An antibody Fv against an XRE family transcriptional regulator

The surface covered by this antibody is a patch of helices and adjoining loops on an XRE family transcriptional regulator from Natronospirillum. It mixes acidic and basic side chains with exposed backbone and nonpolar groups. All structures and outcomes described here are computational predictions, untested by experiment.

The target, possibly one domain of the full protein: MDDRKDPTPVDPPKTSFQQRLRTLIGERTVSGFARHVGLSESLVRKYLQGSEPTLSKARQIARRCDVSIDWLAGDQSASRR

The starting antibody: VH: QVQLQQSGPELVRPGASVKMSCKASGYTFTNDQMHWVKQRPGQALEWIGMIISGDGYTTLNQKFRGKATLNVDKSSNTAYMQLSSLTSEDSAVYYCARLYDDNNYWGQGTTLTVSS VL: DIQMTQSPASLSASVGETVTITCRASENINDFVTWYQQKQGKSPQLLVYNANNLAEGVPSRFSGSGSGTQFSLKINSLQPEDFGGYFCQHDKDSPRTFGGGTKLEVK

Structure prediction before any mutation:
Amino acid sequence: MDDRKDPTPVDPPKTSFQQRLRTLIGERTVSGFARHVGLSESLVRKYLQGSEPTLSKARQIARRCDVSIDWLAGDQSASRR
Amino acid sequence: QVQLQQSGPELVRPGASVKMSCKASGYTFTNDQMHWVKQRPGQALEWIGMIISGDGYTTLNQKFRGKATLNVDKSSNTAYMQLSSLTSEDSAVYYCARLYDDNNYWGQGTTLTVSS
Amino acid sequence: DIQMTQSPASLSASVGETVTITCRASENINDFVTWYQQKQGKSPQLLVYNANNLAEGVPSRFSGSGSGTQFSLKINSLQPEDFGGYFCQHDKDSPRTFGGGTKLEVK
């Protein structure tokens, strides 16, 4: 089992959520990030490949990572508060 | 090796502002989440907030809204925090930190003394 | 804000003893607790994340446990380098908050 999976997929992200998710993963492994946010590794990999989260999953990610749902969903504005 | 080098100690008067820095090295500072934490002697640590180096997005603890302003300069790999309207309650050691599970690194701290 | 109540505030122990430090959260935080060690005059260092996962390089005599609202850090067979400060932190939601700390001193 390899925790060193590259957090960036082979193709450019297709949604702003996908881009924001890569930012949040940063230097973590996909498995480490999934554990951090309380989701399965397979689900996080689906998001990295372009799947959109449900609202409840987006809220869960946002709260664990100190961002707003609006930012995570791809609002291009920096610094909203 | 990852290092967070913070600016030196500051002695300032009440009512002034101060800007302290946190220079990152040993990793790519393009999509980093930098946290700031306040530590007063004899008190629990306080989380001030977080900034994303890539786009400058910030989240502040409501307690520090109007007090702290977070910024980054990607060209110098440096995060900044400005504290305004200083009072003696702002005297503390301030840390910048990366708080990833497997990349948890803290700067050495900047001591701020607010004295009349 | 979620409050973390840590106890004891100070603790005296001898090398070789086993000690336990506890944190209570004011609401359910699942397993989203982090434990830090802080030596006097130094920056915090990660010990445990997500309640029971040891950080890389942390000796196996350290262990974390708990879920929900009650959490513990246990140090088996204390070594001289273990004396210092310890505190918990939750990271379930913003703002992150910290326990008041425990000073572990040699008896």
């Amino acid at each position: 089992m390899d925790d060193r999976k590259d957090p960036t997929p082979v193709d450019p992200p297709k949604t702003s959520f996908q881009q924001r998710l890569r930012t949040l993963i940063g230097e973590r492994t996909v498995s480490g990030f999934a554990r951090h946010v309380g989701l399965s590794e397979s689900l996080v990999r689906k998001y990295l490949q372009g799947s959109e989260p449900t609202l409840s999953k987006a809220r869960q990610i946002a709260r664990r990572c100190d961002v707003s749902i609006d930012w995570l969903a791809g609002d291009q504005s920096a610094s909203r508060r | 090796q990852v290092q967070l080098q913070q600016s030196g100690p500051e002695l300032v008067r009440p009512g002034a502002s101060v800007k302290m820095s946190c220079k990152a090295s040993g990793y790519t500072f393009t999509n980093d989440q930098m946290h700031w934490v306040k530590q007063r002697p004899g008190q629990a640590l306080e989380w001030i907030g977080m900034i994303i180096s890539g786009d400058g997005y910030t989240t502040l603890n409501q307690k520090f809204r109007g007090k702290a302003t977070l910024n980054v300069d990607k060209s110098s790999n440096t995060a900044y925090m400005q504290l305004s309207s200083l009072t003696s309650e702002d005297s503390a050691v301030y840390y910048c930190a990366r708080l990833y599970d497997d990349n948890n690194y803290w700067g050495q701290g900047t001591t701020l003394t607010v004295s009349s | 804000d979620i409050q973390m109540t840590q106890s004891p505030a100070s603790l005296s122990a001898s090398v070789g003893e086993t000690v336990t430090i506890t944190c209570r959260a004011s609401e359910n935080i699942n397993d989203f607790v982090t434990w830090y060690q802080q030596k006097q005059g130094k920056s915090p260092q990660l010990l445990v994340y997500n309640a029971n996962n040891l950080a890389e390089g942390v000796p196996s005599r350290f262990s974390g446990s708990g879920s929900g609202t009650q959490f513990s850090l246990k140090i088996n067979s204390l070594q001289p380098e273990d004396f210092g400060g310890y505190f918990c932190q939750h990271d379930k939601d913003s703002p992150r908050t910290f326990g008041g700390g425990t000073k572990l001193e040699v008896k």

Numbering is sequential along each chain and follows no antibody scheme. Antibody residues are marked VH or VL, and unmarked residues belong to the target.

At the start, the target's Asp66 forms a salt bridge with VL Arg96 and hydrogen bonds with VL Ser94 and VH Thr59. VH Tyr57 lies against Val67 and Trp71, while VL Phe32 and VL Asp91 meet Arg64. Elsewhere, VH Tyr100 rests on Arg28 and VH Arg98 pairs with Glu27. Each candidate is built from the template, the best design so far, and compared with it.

The first candidate swaps VH tyrosine 100 to glycine, and it scores below the template. The tyrosine, in CDR-H3, lies against the target's Arg28, whereas the glycine variant has no reliably predicted placement. Losing the side chain and loosening the loop are both plausible causes.

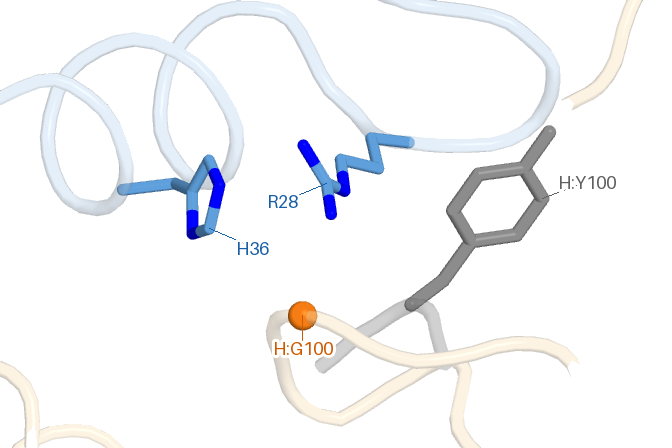
VH tyrosine 100 to glycine, laid onto the template's pose, with the old side chain gray, the new residue orange, and target Arg28 and His36 blue. Throughout, dashed lines are the polar contacts of just the one model drawn; some don't hold up in repeat predictions, and the text doesn't count them.

Changing VH tyrosine 57 to serine is expected to hurt a great deal. This CDR-H2 tyrosine covers Val67 and Trp71 and hydrogen bonds to both the backbone and side chain of Ser68. With serine, the arrangement of the complex becomes uncertain. Serine offers a hydroxyl, but presumably lacks the reach and surface of the ring.

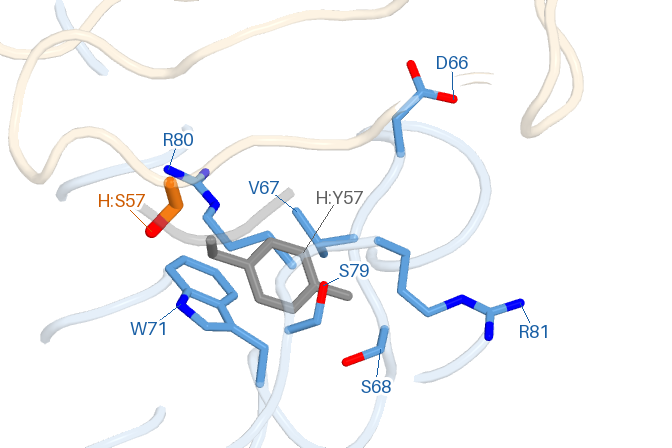
VH tyrosine 57 to serine, beside target Val67, Ser68 and Trp71.

VH tyrosine 57 to phenylalanine scores about level with the template, which stays in place. The hydrogen bonds to Ser68 disappear, while the ring still covers Val67 and Trp71. Since phenylalanine is tyrosine without its hydroxyl, the comparison suggests that ring packing supplies most of this position's value.

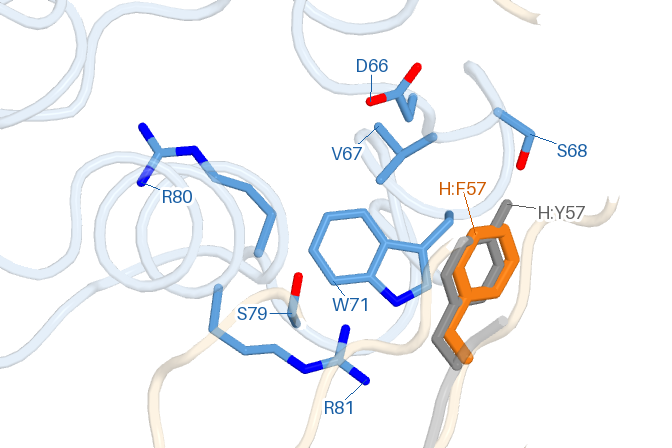
VH tyrosine 57 to phenylalanine, with target Val67, Ser68 and Trp71.

The next candidate combines VH asparagine 31 to tyrosine with VH threonine 58 to methionine, and underperforms in silico. In CDR-H1, the asparagine only grazes Thr23 and Gly26, and the tyrosine settles against Thr23. In CDR-H2, the threonine brushes Ser79 and Arg81, and the methionine just Arg81. These contacts do not explain the decline, and neither swap can be blamed alone.

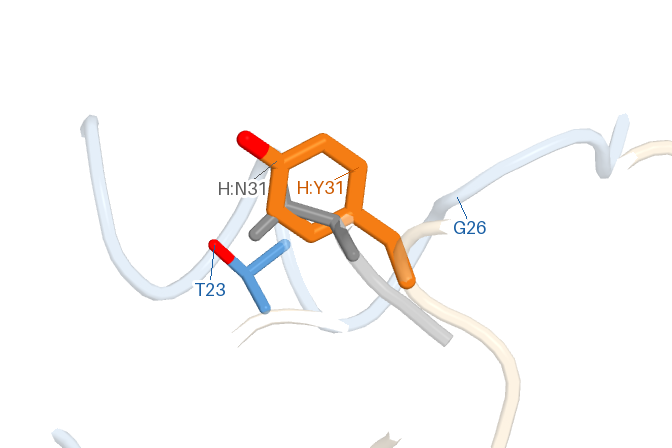
VH asparagine 31 to tyrosine, near target Thr23 and Gly26.

Together, VH threonine 58 to phenylalanine and VL arginine 96 to glutamate score far below the template. No dependable pose emerges. The threonine is peripheral, but the arginine, in CDR-L3, forms a salt bridge with Asp66, and glutamate would set one negative charge against another. That repulsion is the likelier cause, although the phenylalanine may contribute.

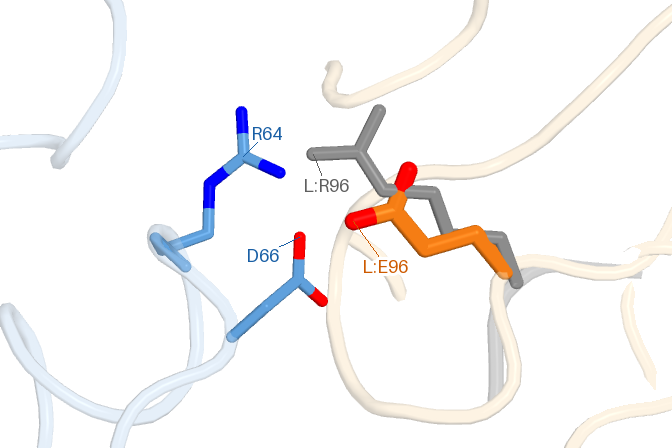
VL arginine 96 to glutamate, laid onto the template's pose beside target Arg64 and Asp66.

A candidate carrying VH tyrosine 57 to proline and VL serine 94 to threonine underperforms badly in silico. Its placement is too uncertain to read new contacts. Proline removes the ring from Val67 and Trp71 and constrains the backbone, which could be enough, given the result with serine at that position. Threonine might also disturb the hydrogen bond from CDR-L3 to Asp66.

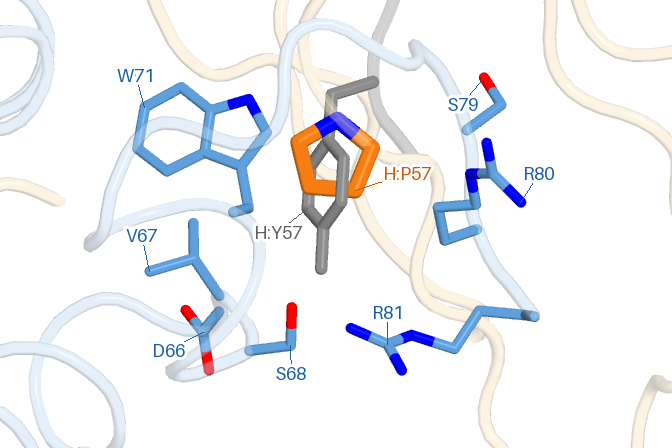
VH tyrosine 57 to proline, laid onto the template's pose near target Val67, Ser68 and Trp71.

With VL tyrosine 49 to histidine, the candidate scores above the template and replaces it. Both the old and new side chains at this framework position make only glancing contact with Arg35, so local contacts offer no explanation. Elsewhere, VH Thr59 gains packing against Asp66, which may reflect a small shift in how the antibody sits.

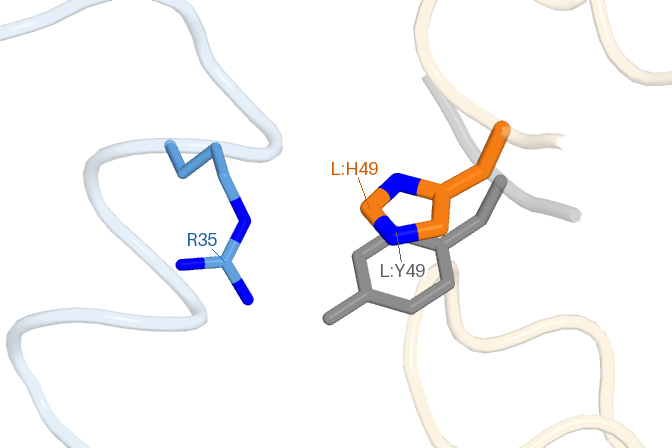
VL tyrosine 49 to histidine, next to target Arg35.

On this new template, VH tyrosine 100 to phenylalanine is expected to hurt. The ring keeps Arg28 and adds Phe33 and His36, and VH Asp32 gains a salt bridge to Arg28, but VH Thr59 loses its packing on Asp66. Added contacts need not mean a better design. The hydroxyl seems to matter more here than on VH Tyr57, though no specific bond shows why.

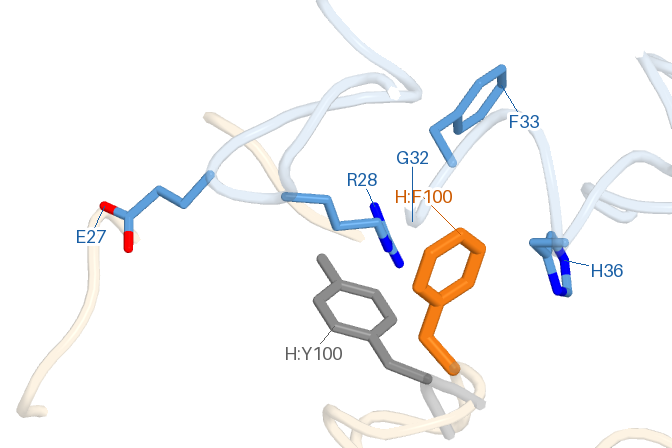
VH tyrosine 100 to phenylalanine, among target Arg28, Phe33 and His36.

Pairing VH tyrosine 100 to tryptophan with VL serine 94 to glycine gives a candidate that scores below the template. Tryptophan still rests on Arg28, which gains a salt bridge with VH Asp32. However, glycine gives up the hydrogen bond to Asp66, VH Thr59 no longer packs there, and VL Arg96 comes close to the similarly charged Arg64. A poorer fit around Asp66 is plausible, but the two swaps cannot be separated.

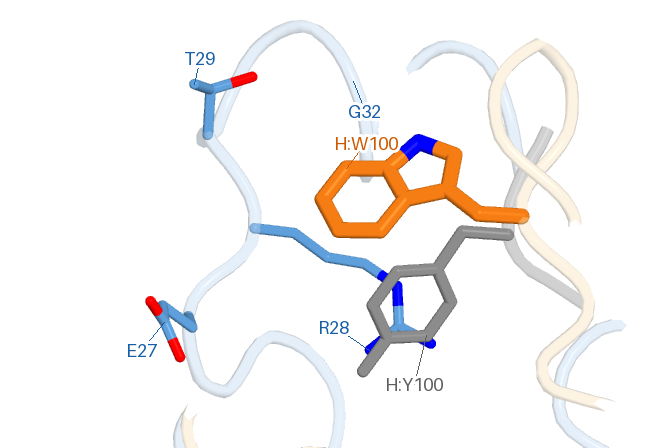
VH tyrosine 100 to tryptophan, with target Glu27, Arg28, Thr29 and Gly32.

VL aspartate 93 to serine plus VL arginine 96 to lysine makes little predicted difference, and neither swap is kept. Lysine preserves the salt bridge to Asp66, while serine, also in CDR-L3, largely lets go of Arg63. VH Asn31 gains packing on Thr23, but VH Thr28 stops packing on Glu27 and VH Asp101 loses its hold on His36. An even result can hide opposing effects.

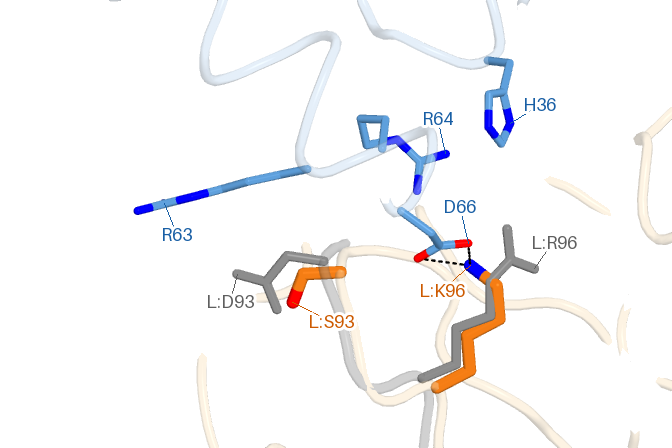
VL arginine 96 to lysine and VL aspartate 93 to serine, with target Arg63, Arg64 and Asp66.

The swap of VH tyrosine 100 to methionine underperforms in silico. Methionine lies against Arg28 as tyrosine does, so that contact alone cannot account for the difference. A flexible nonpolar chain may be a poor substitute for a flat ring with a polar tip.

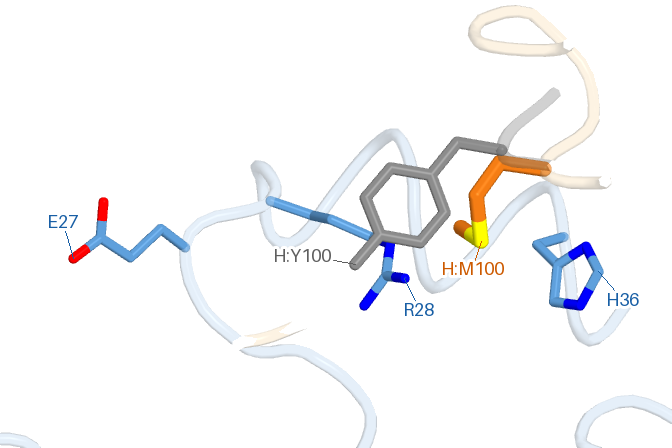
VH tyrosine 100 to methionine, near target Glu27, Arg28 and His36.

Turning VH tyrosine 57 to histidine is expected to hurt. Histidine keeps the contacts with Val67 and Trp71 and loses the hydrogen bonds to Ser68. Phenylalanine loses those same bonds without evident cost, so the likely problem is that histidine's smaller, more polar ring suits this nonpolar patch less well.

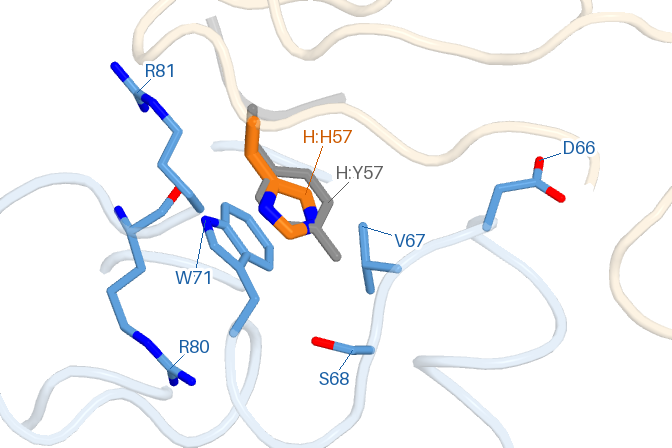
VH tyrosine 57 to histidine, beside target Val67, Ser68 and Trp71.

With VH asparagine 31 to leucine and VH glutamine 33 to arginine, the candidate outperforms the template in silico, and both CDR-H1 swaps carry forward. Leucine sits against Gly26 and Glu27, which asparagine only skims. Arginine retains glutamine's hydrogen bond to the Leu24 backbone and also packs against that residue. VH Asp32 gains a salt bridge to Arg28 and VH Tyr100 reaches His36, while VH Thr28 loses a backbone hydrogen bond to Glu27 and VH Thr59 its packing on Asp66. Both VH Arg33 and VH Arg98 now lie near the positive Arg28. The closer fit apparently outweighs that repulsion, though the credit belongs to the pair.

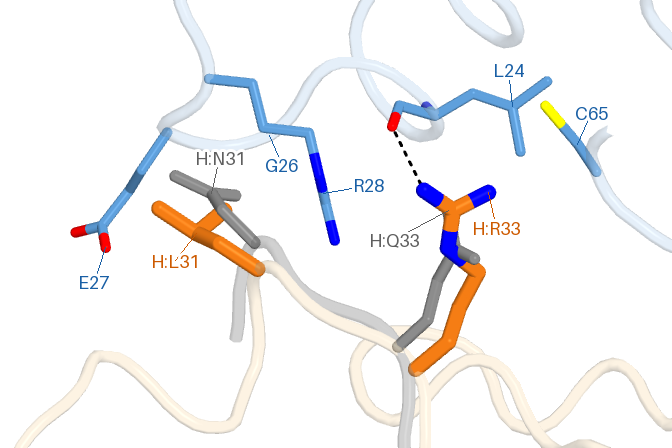
VH glutamine 33 to arginine and VH asparagine 31 to leucine, with target Leu24, Gly26, Glu27 and Arg28.

Made alone, VL arginine 96 to lysine is expected to help, and it joins the template. The salt bridge to Asp66 persists. VH Asp55 now packs against Trp71, the backbone of VL Lys92 hydrogen bonds to Arg64, and VH Arg98 is no longer close to Arg28. The slimmer cation may let the interface settle. Its earlier even result could reflect either the accompanying serine or the different template.

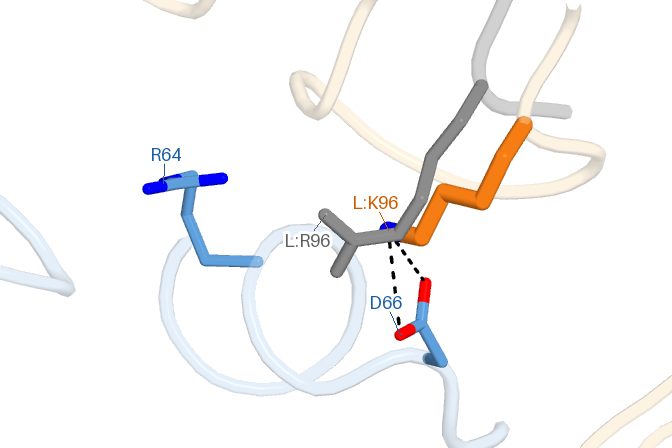
VL arginine 96 to lysine, beside target Arg64 and Asp66.

VL phenylalanine 32 to leucine scores on a par with the template and is not adopted. Either side chain at this CDR-L1 position leans on Arg64, although with leucine VL Lys96 comes near that arginine's positive charge. Nonpolar bulk appears sufficient here, even without a ring.

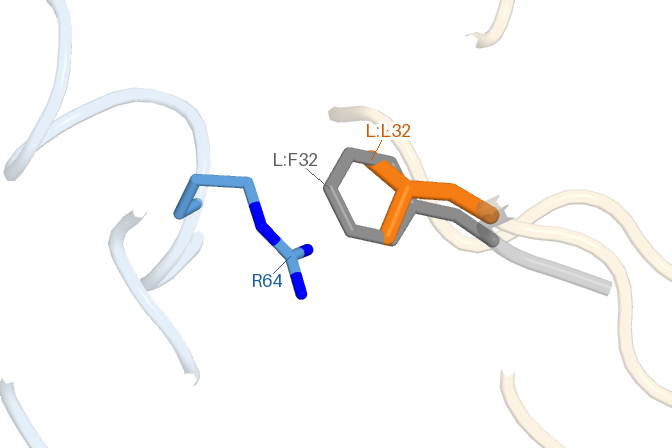
VL phenylalanine 32 to leucine, against target Arg64.

Lengthening VL aspartate 93 to glutamate is predicted to be roughly neutral, so the template stands. Both acids rest against Arg63, and the position seems to tolerate the extra length. Across the interface, VH Thr28 loses its packing on Glu27 with little apparent consequence.

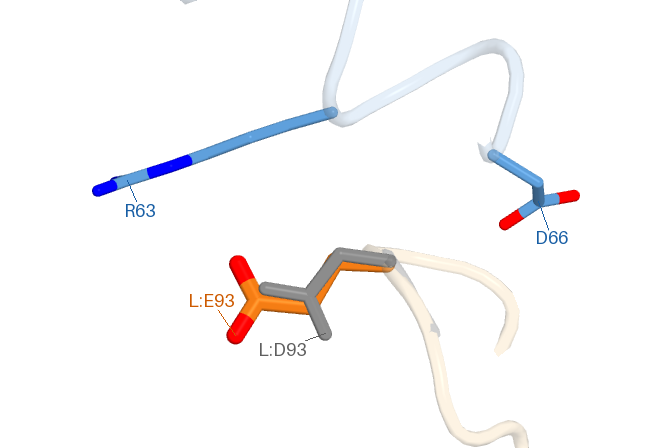
VL aspartate 93 to glutamate, with target Arg63 and Asp66.

A candidate with VH threonine 28 to valine and VH histidine 35 to lysine, both in CDR-H1, scores far below the template. Valine still packs against Glu27, but a backbone hydrogen bond replaces the one from threonine's side chain. Lysine forms a salt bridge with Asp66, which histidine hardly reaches, and VH Trp47 gains packing there. Salt bridges also appear from VH Asp55 to Arg20 and from VL Asp93 to Arg63, while the packing of VH Asp55 on Trp71 and the bond from VL Lys92 to Arg64 vanish. These changes do not readily explain so large a drop. One possibility is that another positive charge is hard to accommodate where VL Lys96 already serves Asp66, but neither swap is tested alone.

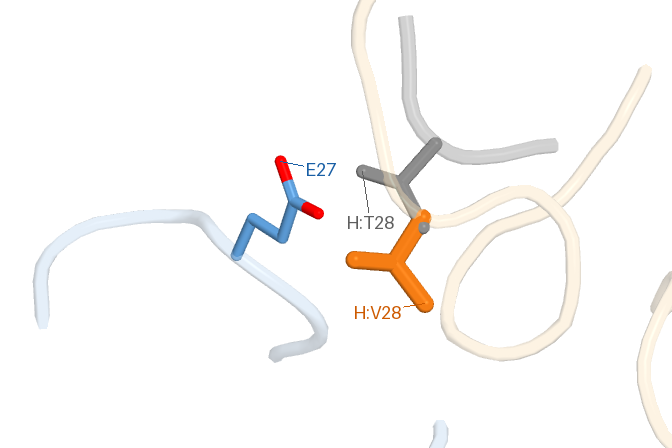
VH threonine 28 to valine, next to target Glu27.

The best design overall carries VH asparagine 31 to leucine, VH glutamine 33 to arginine, VL tyrosine 49 to histidine and VL arginine 96 to lysine. It scores far above the starting antibody, and its interface is predicted with confidence.

Its sequence: VH: QVQLQQSGPELVRPGASVKMSCKASGYTFTLDRMHWVKQRPGQALEWIGMIISGDGYTTLNQKFRGKATLNVDKSSNTAYMQLSSLTSEDSAVYYCARLYDDNNYWGQGTTLTVSS VL: DIQMTQSPASLSASVGETVTITCRASENINDFVTWYQQKQGKSPQLLVHNANNLAEGVPSRFSGSGSGTQFSLKINSLQPEDFGGYFCQHDKDSPKTFGGGTKLEVK

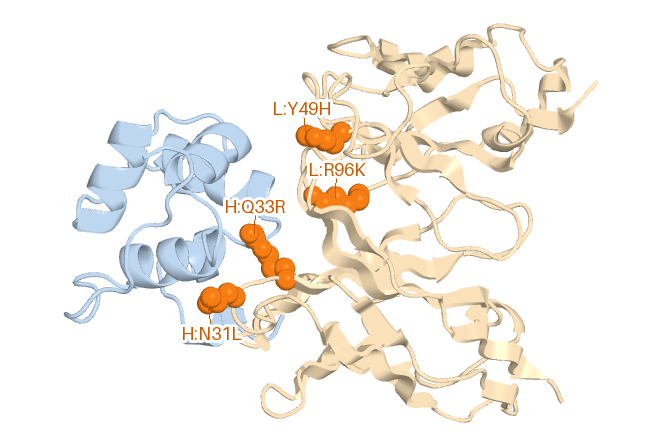
The whole final complex, with the target pale blue, the antibody pale orange, and side chains that differ from the start as orange spheres.

Against this target, the predictions favor a positive charge at VL position 96 facing Asp66, preferably lysine in the final setting, with VH Met50, VH Thr59 and VL Ser94 around the same acid. Over Val67 and Trp71, they favor tyrosine or phenylalanine at VH position 57. Beside Arg28 and His36, tyrosine is preferred at VH position 100 to every replacement tried. The stretch from Leu24 to Arg28 is best served by VH Leu31 and VH Arg33 together, with VH Asp32 supplying a salt bridge. Histidine is favored at VL position 49, for unclear reasons. There is more latitude at Arg64, which accepts phenylalanine or leucine at VL position 32, and at Arg63, which accepts either acid at VL position 93.

The predictions argue against a small residue or a more polar ring at VH position 57, and against giving up VH Tyr100. With less certainty, because the evidence comes from paired swaps, they also disfavor facing Asp66 with an acid or with an extra lysine at VH position 35.